Side-chain replacements in a minibinder against a Rhabditida ACB domain-containing protein

The target is an ACB domain-containing protein from Rhabditida, possibly a single domain of it.

Target sequence: MEELKDELASVETSREELAREARIKWTRWQLEQAECEHRAIEWKAYWDWRKKEDKDLWRNKDFANAVDKMSRAGYKGEHGEFEVPEEDKVKLMALYMQATVGDYDGNEKLDCADEWKLLKGRDRIESQREFISLSNRLLTKYGWNPPPGWR

Starting minibinder: SSFFNEFSEREAEEIIEYLRRLFEELARRTGDEQILRNFERLLRRYRSRMNLGAIHAILSSLPPELRREGLRRFMEFFQRLRHR

A model of the two together, with the target as the first chain:
Amino acid sequence: MEELKDELASVETSREELAREARIKWTRWQLEQAECEHRAIEWKAYWDWRKKEDKDLWRNKDFANAVDKMSRAGYKGEHGEFEVPEEDKVKLMALYMQATVGDYDGNEKLDCADEWKLLKGRDRIESQREFISLSNRLLTKYGWNPPPGWR
Amino acid sequence: SSFFNEFSEREAEEIIEYLRRLFEELARRTGDEQILRNFERLLRRYRSRMNLGAIHAILSSLPPELRREGLRRFMEFFQRLRHR
């Protein structure tokens, strides 16, 4: 009688422990699933951000290269000379101001002021693209004479 | 013409000094010393041919989140410099 009661109590205790362990494992599993979901959301946000940064990076490099080429206009020596017409220089400067500073700020003393006024409302990316496009057309029309070793 | 005009020696020195102060401030504010290391490296590269293209390359070395601020602040300085 007494031995049978003790054995039944031991079995009930073991069942309660197993039930508790199962609840702990289930809760842990639920937390792990939530953490995985959060990681997946964070990874997607990171990759979406990186994709935008890669596009912005390449356009910014193209813009910087275009600025560098136009800054070398008129270089003399072994490389020869590349001359940008004055009208185009003014337009390039207006696009540069719009791409860097933004809308025309009222400074009438700048040579590019009239051209810069015309660009009001044009965003940075569009201004960069137009600068790059204009610089490429000038290089094609008037001949690019790169320094030796330019690739 | 205003397009990428040649800088006088004094103007170039003022530009370099302004860029140094700007980069020191941004590095201090963010705690990112790589900003200053990149500045010094690029300044050594471009010191013999300082022009708007070189300046733009230097400013483009800033972390992406600081580039627009850096460009805006520099161009505001540059406009003041050219109106003296």

All structures here, and all verdicts on whether a change strengthens, weakens or preserves binding, are computed rather than measured.

The first candidate changes serine 2 to asparagine in the binder, and is likely a poorer binder than the starting design. Ser2 sits in the N-terminal loop and only grazes the target's Asp111, whereas the longer asparagine rests against target Lys89. An added contact need not be a useful one, and this one does not explain the drop. The starting design remains the incumbent, the best so far.

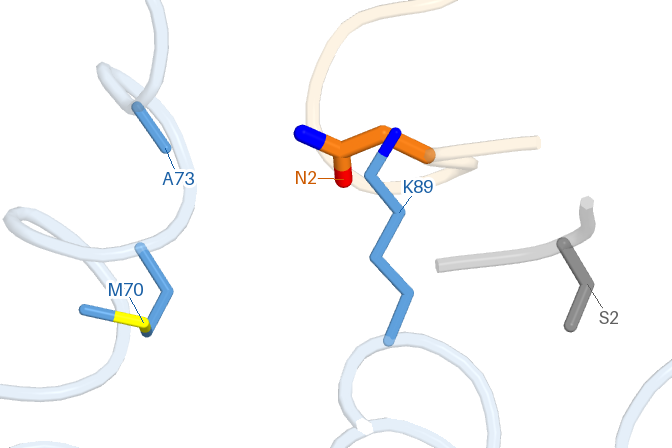
Serine 2 to asparagine, with the old binder overlaid on the new pose: old side chain gray, new one orange, and target Met70, Ala73 and Lys89 blue. Throughout, dashed lines are the polar contacts of just the one model drawn; only those that persist from model to model count as bonds in the text.

It seems from the modelling that the phenylalanine 4 to tyrosine variant binds much less strongly than the incumbent. Phe4, in the same loop, nestles against the target's Met70, Ser71 and Phe131, and with tyrosine no reliable binding pose emerges. The only addition is a hydroxyl, which probably lacks room or a hydrogen-bond partner in this largely nonpolar spot.

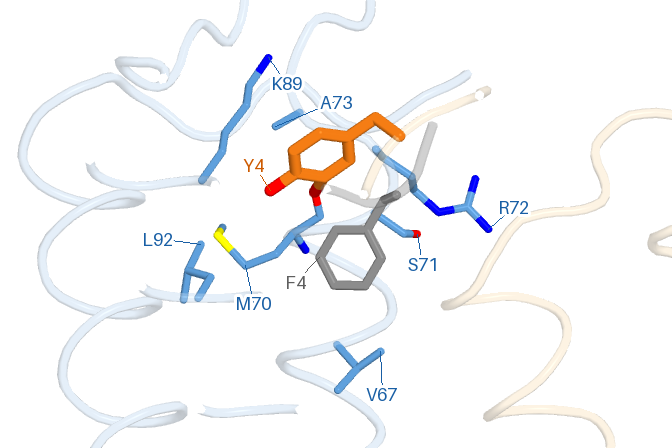
Phenylalanine 4 to tyrosine, near target Val67, Met70, Ser71 and Leu92.

With phenylalanine 3 changed to aspartate, the predicted grip on the target is far looser than before. The loop residue Phe3 lies against target Met93, while the variant cannot be placed with confidence. Aromatic rings pair well with methionine, and a short, charged group is presumably a costly substitute because it prefers to stay in water.

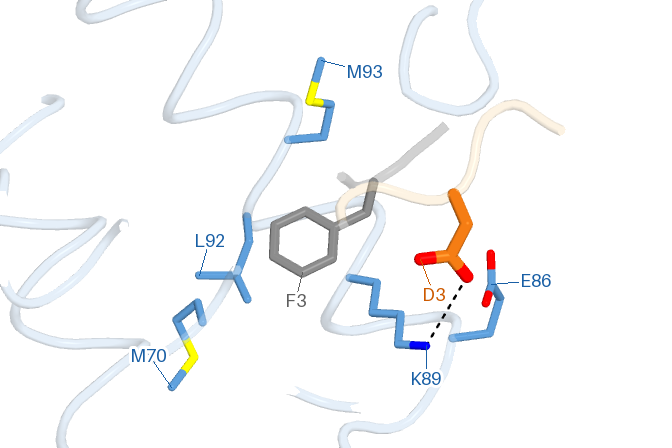
Phenylalanine 3 to aspartate, near target Glu86, Lys89, Leu92 and Met93.

Benchmarked against the incumbent, the phenylalanine 4 to leucine variant ranks far lower for predicted binding. No trustworthy pose replaces the ring's fit against target Met70, Ser71 and Phe131. Leucine is also hydrophobic, which suggests that the site needs the size or flat shape of the ring as well.

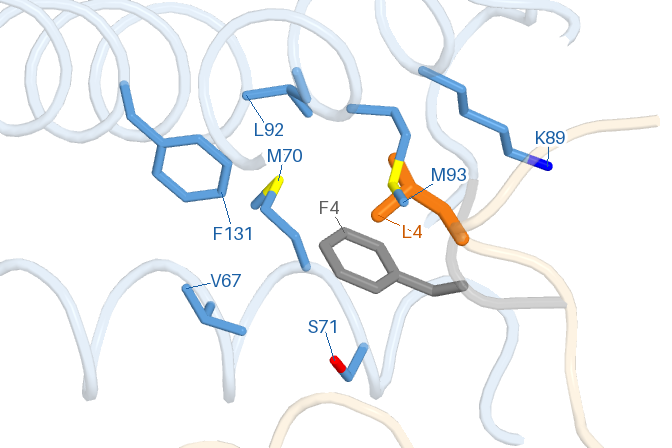
Phenylalanine 4 to leucine, overlaid on the earlier pose, with target Met70, Ser71, Met93 and Phe131.

Phenylalanine 3 to tryptophan gives a binder that is likely on par with the incumbent. The larger ring keeps target Met93 and also reaches Leu110. Elsewhere, binder Phe4 meets target Lys89, binder Asn51 hydrogen-bonds to target Ser71, and binder Leu71 meets target Tyr96. In return, the binder's Leu52, Gly53 and Met75 lose their links to target Tyr96, Ser71 and Val101, respectively. Gains and losses may simply cancel, and Phe3 stays.

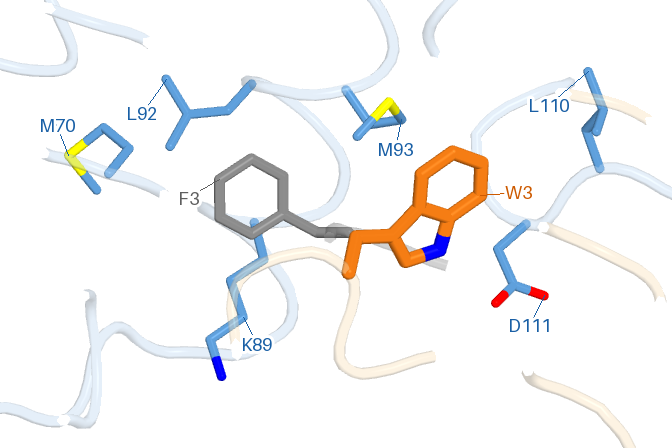
Phenylalanine 3 to tryptophan, near target Lys89, Met93 and Leu110.

The serine 2 to tyrosine variant is predicted to bind less strongly than the incumbent. Serine's faint touch on target Asp111 disappears and the tyrosine finds no lasting partner, although binder Phe3 picks up target Tyr96. A bulkier residue may disturb the loop, but the contacts give no clear cause.

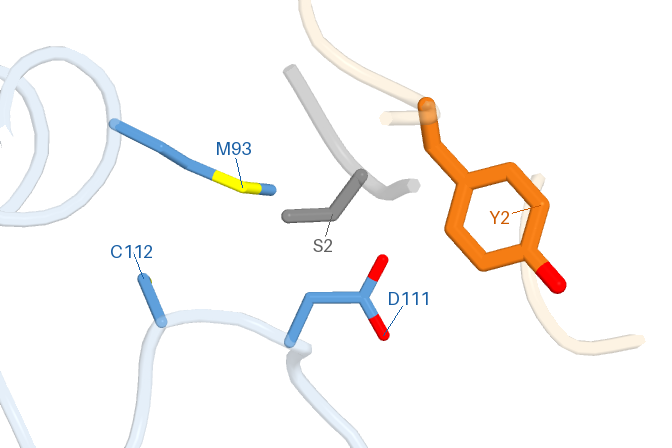
Serine 2 to tyrosine, near target Met93, Asp111 and Cys112.

Changing serine 1 to lysine leaves the modelled grip about as tight as before. Ser1, at the tip of the loop, brushes target Glu86 and Asp111. Lysine could in principle pair with either acid, yet it settles on neither, perhaps because the chain end is too mobile. Binder Phe4 gains contact with target Lys89 without evident benefit, and the replacement is not kept.

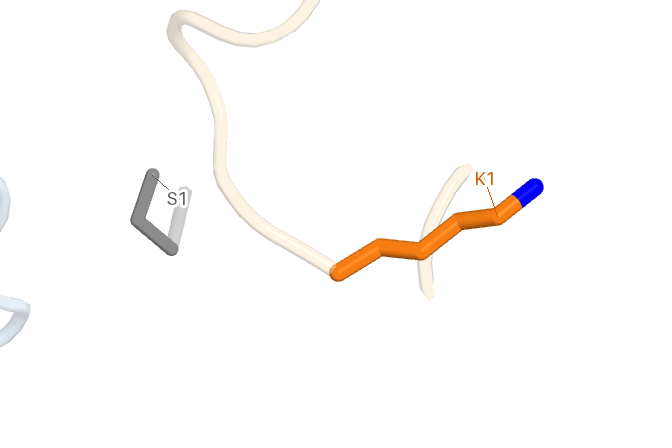
Serine 1 to lysine, with the old binder overlaid on the new pose and no target residue close enough to draw.

Set against the incumbent, the histidine 56 to leucine variant ranks far lower for computed binding. His56, on helix 3, sits against target Phe63, Ala64 and Tyr96 and hydrogen-bonds to that tyrosine. With leucine the pose becomes uncertain, plausibly because it offers neither a flat ring nor a side-chain hydrogen bond.

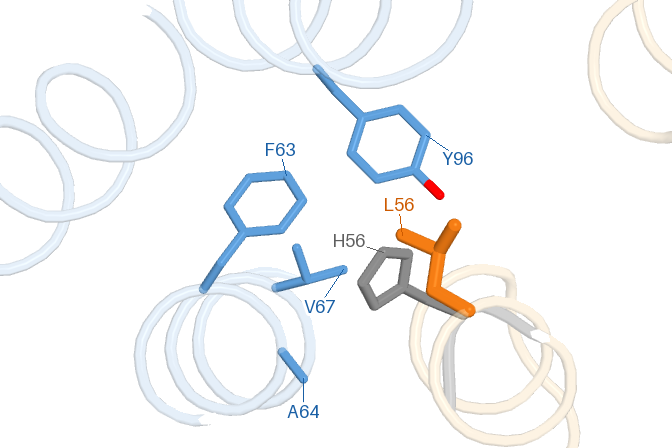
Histidine 56 to leucine, overlaid on the earlier pose, with target Phe63, Ala64, Val67 and Tyr96.

Histidine 56 to asparagine likely makes a much poorer binder than the incumbent. Asparagine can sometimes mimic a histidine's hydrogen bond, but here it yields no dependable complex. Taken with the leucine result, this suggests that the site at target Phe63, Ala64 and Tyr96 needs ring packing and polarity together.

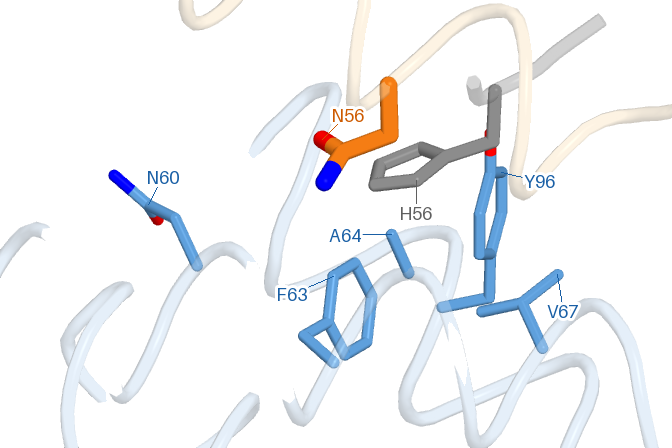
Histidine 56 to asparagine, near target Asn60, Phe63, Ala64 and Tyr96.

The phenylalanine 4 to valine variant appears in the calculations to bind far more weakly than the incumbent. Its position on the target is unresolved. Valine is probably too short to span the surface that the ring covers on target Met70, Ser71 and Phe131.

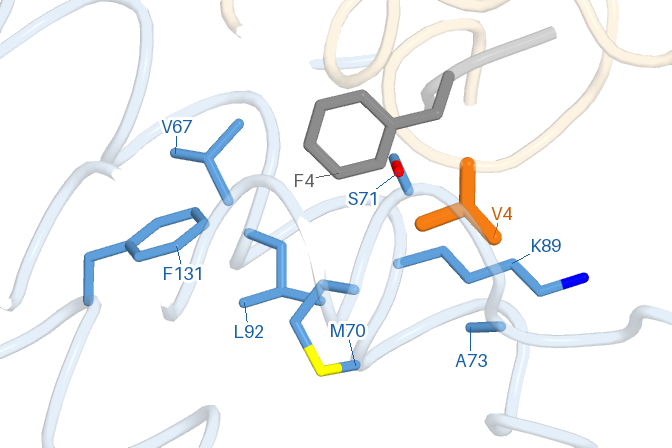
Phenylalanine 4 to valine, near target Val67, Met70, Ser71 and Phe131.

With phenylalanine 4 changed to isoleucine, the expected grip is much looser than the incumbent's. Isoleucine is a carbon larger than valine, but still gives no credible pose. A branched aliphatic chain apparently cannot reproduce the ring's fit against target Met70 and Phe131.

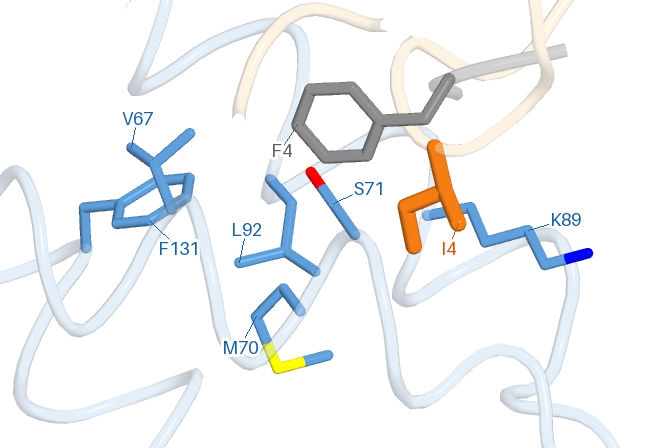
Phenylalanine 4 to isoleucine, near target Met70, Ser71, Leu92 and Phe131.

Compared with the incumbent, the variant taking binder arginine 72 to glutamine ranks far lower for predicted binding. This helix 4 arginine donates a hydrogen bond to the backbone of target Val101, and the variant has no well-defined placement. Glutamine is also a donor, so arginine's reach or positive charge may be what matters.

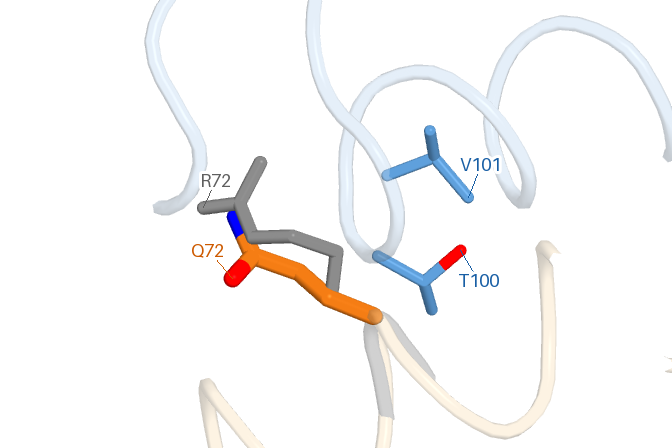
Binder arginine 72 to glutamine, overlaid on the earlier pose, with target Thr100 and Val101.

Glycine 53 to tryptophan is likely to give a far poorer binder than the incumbent. Gly53 lies on helix 3, close enough to the target for its backbone to hydrogen-bond with Ser71. With tryptophan no convincing pose is found, and a reasonable inference is that its bulk blocks that close approach.

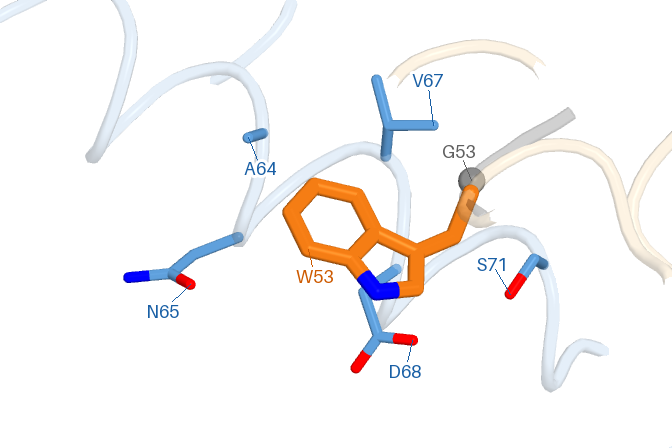
Glycine 53 to tryptophan, near target Ala64, Val67, Asp68 and Ser71.

It seems from the predictions that the phenylalanine 4 to histidine variant binds much less strongly than the incumbent. Histidine keeps a flat ring, but a smaller and more polar one, and the packing on target Met70, Ser71 and Phe131 gives way to an uncertain pose. The replacements tried here point to a site that selects for both shape and nonpolar character.

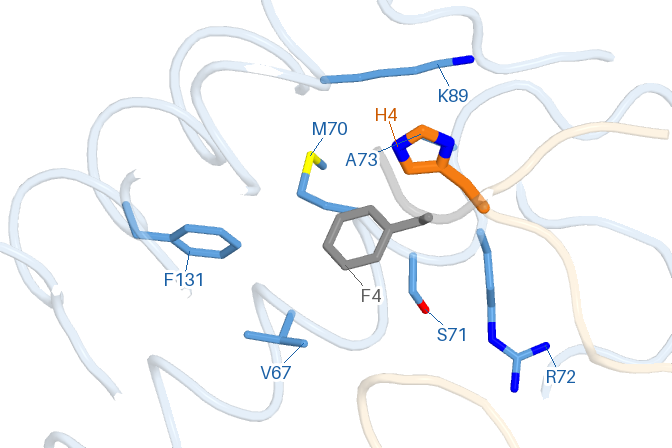
Phenylalanine 4 to histidine, near target Val67, Met70, Ser71 and Phe131.

With histidine 83 changed to tyrosine, the predicted grip is far tighter than before. At the end of helix 4, both residues lie against target Lys109 and Leu110. Binder Gln79 gains a hydrogen bond to target Asp105, while binder Met75 loses touch with target Val101. The larger ring may cover the leucine and the lysine's hydrocarbon stem better, though such modest contact changes do not fully explain so large a gain. This candidate becomes the incumbent, and Tyr83 is carried forward.

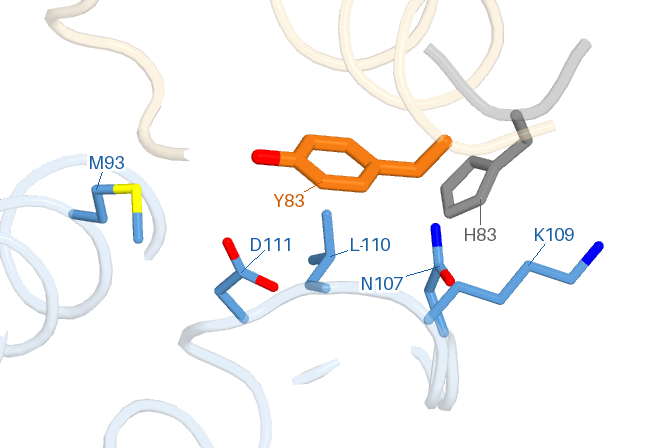
Histidine 83 to tyrosine, near target Asn107, Lys109, Leu110 and Asp111.

Benchmarked against the new incumbent, the asparagine 5 to aspartate variant ranks about equally for computed binding. Asn5, in the N-terminal loop, only skims target Lys89. Aspartate forms no persistent contact despite its complementary charge, possibly because both groups are well solvated already. Asn5 is retained.

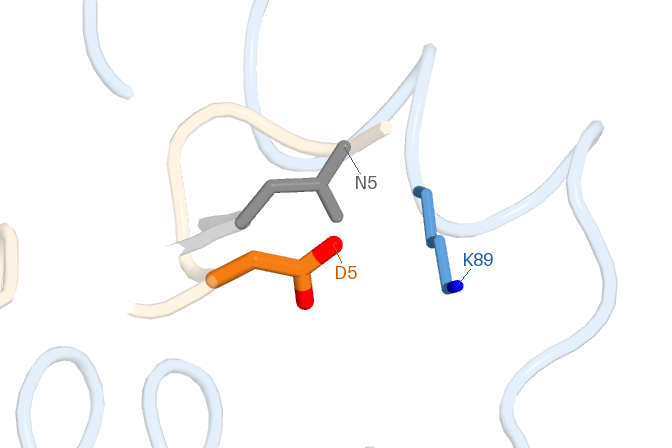
Asparagine 5 to aspartate, beside target Lys89.

Arginine 72 to asparagine in the binder likely leaves it much poorer than the incumbent. The hydrogen bond to the backbone of target Val101 is lost, and asparagine finds no stable partner. Distant contacts change too: binder Phe3 trades target Leu110 for Tyr96, binder Phe4 trades target Met70 for Val67 and a backbone hydrogen bond to Ser71, and binder Leu52 leaves target Val67. As with glutamine, a shorter, neutral side chain seems unable to do arginine's job.

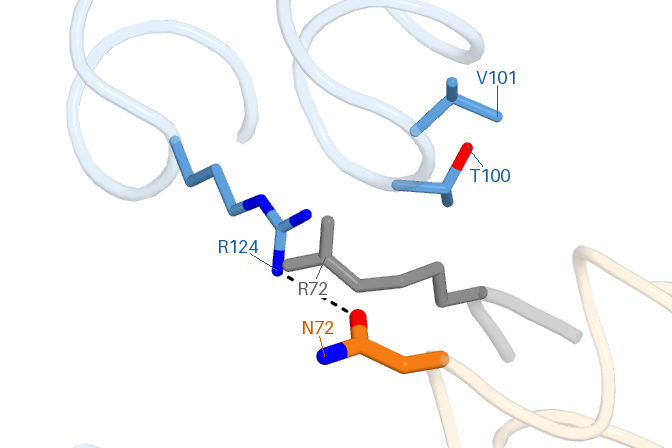
Binder arginine 72 to asparagine, near target Thr100, Val101 and Arg124.

The glycine 53 to arginine variant is predicted to bind far less strongly than the incumbent. Arginine leans on target Asp68, but the backbone hydrogen bond to target Ser71 goes and the binder moves. Binder Leu71 gains target Tyr96 and Val101, binder Arg72 forms a salt bridge with target Asp105, and binder Arg68 escapes the like charge of target Arg124. Meanwhile, binder Phe3 loses target Met97 and Leu110. Several of these changes look attractive, but as with tryptophan, a large side chain probably costs helix 3 its close fit.

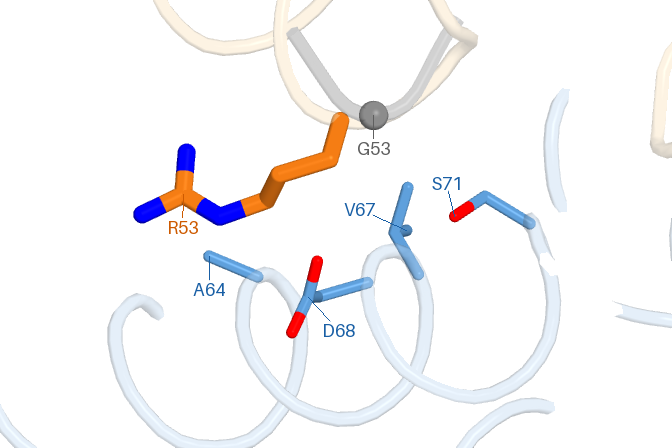
Glycine 53 to arginine, near target Ala64, Val67, Asp68 and Ser71.

With leucine 52 changed to alanine, the modelled grip is tighter than before. Leu52, on helix 3, contacts target Val67 and Tyr96, whereas alanine sits against target Ser71 in a shifted pose. Binder Phe3 exchanges target Met97 and Leu110 for Tyr96, and binder Asn5 hydrogen-bonds to target Lys89. Binder Arg68 moves away from target Arg124 and hydrogen-bonds to the backbone of target Val101. Trimming the side chain may let the whole binder seat more comfortably, and Ala52 is kept.

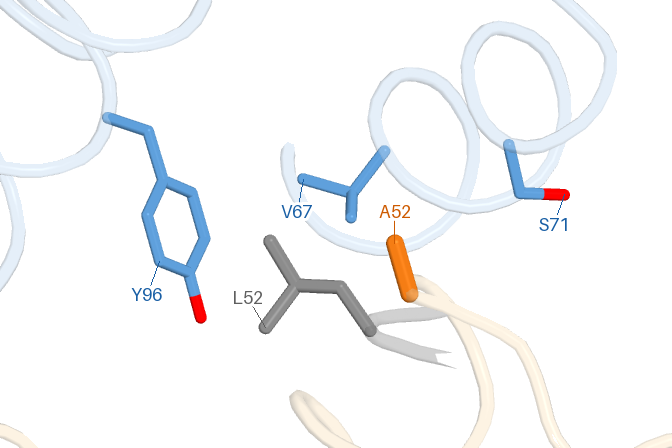
Leucine 52 to alanine, near target Val67, Ser71 and Tyr96.

The best design overall combines histidine 83 to tyrosine with leucine 52 to alanine. It ranks far above the start for predicted binding, and its interface is modelled with confidence.

Final sequence: SSFFNEFSEREAEEIIEYLRRLFEELARRTGDEQILRNFERLLRRYRSRMNAGAIHAILSSLPPELRREGLRRFMEFFQRLRYR

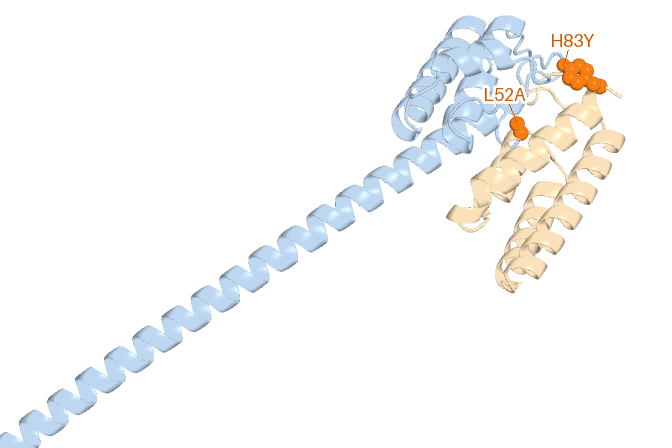
The whole final complex, with the target pale blue, the binder pale orange, and the changed side chains, Ala52 and Tyr83, as orange spheres.

For this target, the predictions favor aromatic residues in the binder's N-terminal loop. Position 4 needs phenylalanine, which in the final model lies against target Met70, Ser71, Leu92, Met93 and Phe131; every aliphatic or more polar aromatic substitute tried does far worse. Position 3, on target Met93, accepts phenylalanine or tryptophan but not aspartate. Serine is preferred to asparagine or tyrosine at position 2, and the charges tried at positions 1 and 5 add nothing.

On helix 3, the predictions favor small residues beside target Ser71: alanine over leucine at position 52, and glycine over bulky side chains at 53. Position 56 wants histidine, which combines packing on target Phe63, Ala64 and Tyr96 with a hydrogen bond to the tyrosine. In the preceding loop, binder Arg49 forms a salt bridge with target Asp68 and binder Asn51 hydrogen-bonds to target Ser71, though neither is tested by replacement.

On helix 4, the predictions favor arginine over shorter amides at position 72, where it ends up against target Val101 and paired with Asp105. The untested binder residues Leu71 and Met75 together cover target Met93, Tyr96, Met97, Thr100 and Val101. Tyrosine is strongly preferred to histidine at position 83, although in the final pose it is binder Gln79 that holds target Lys109 and Leu110, so the tyrosine's benefit may be partly indirect. Above all, the predictions argue against replacing the binder's Phe4, His56 or Arg72, putting aspartate at position 3, or adding bulk at Gly53.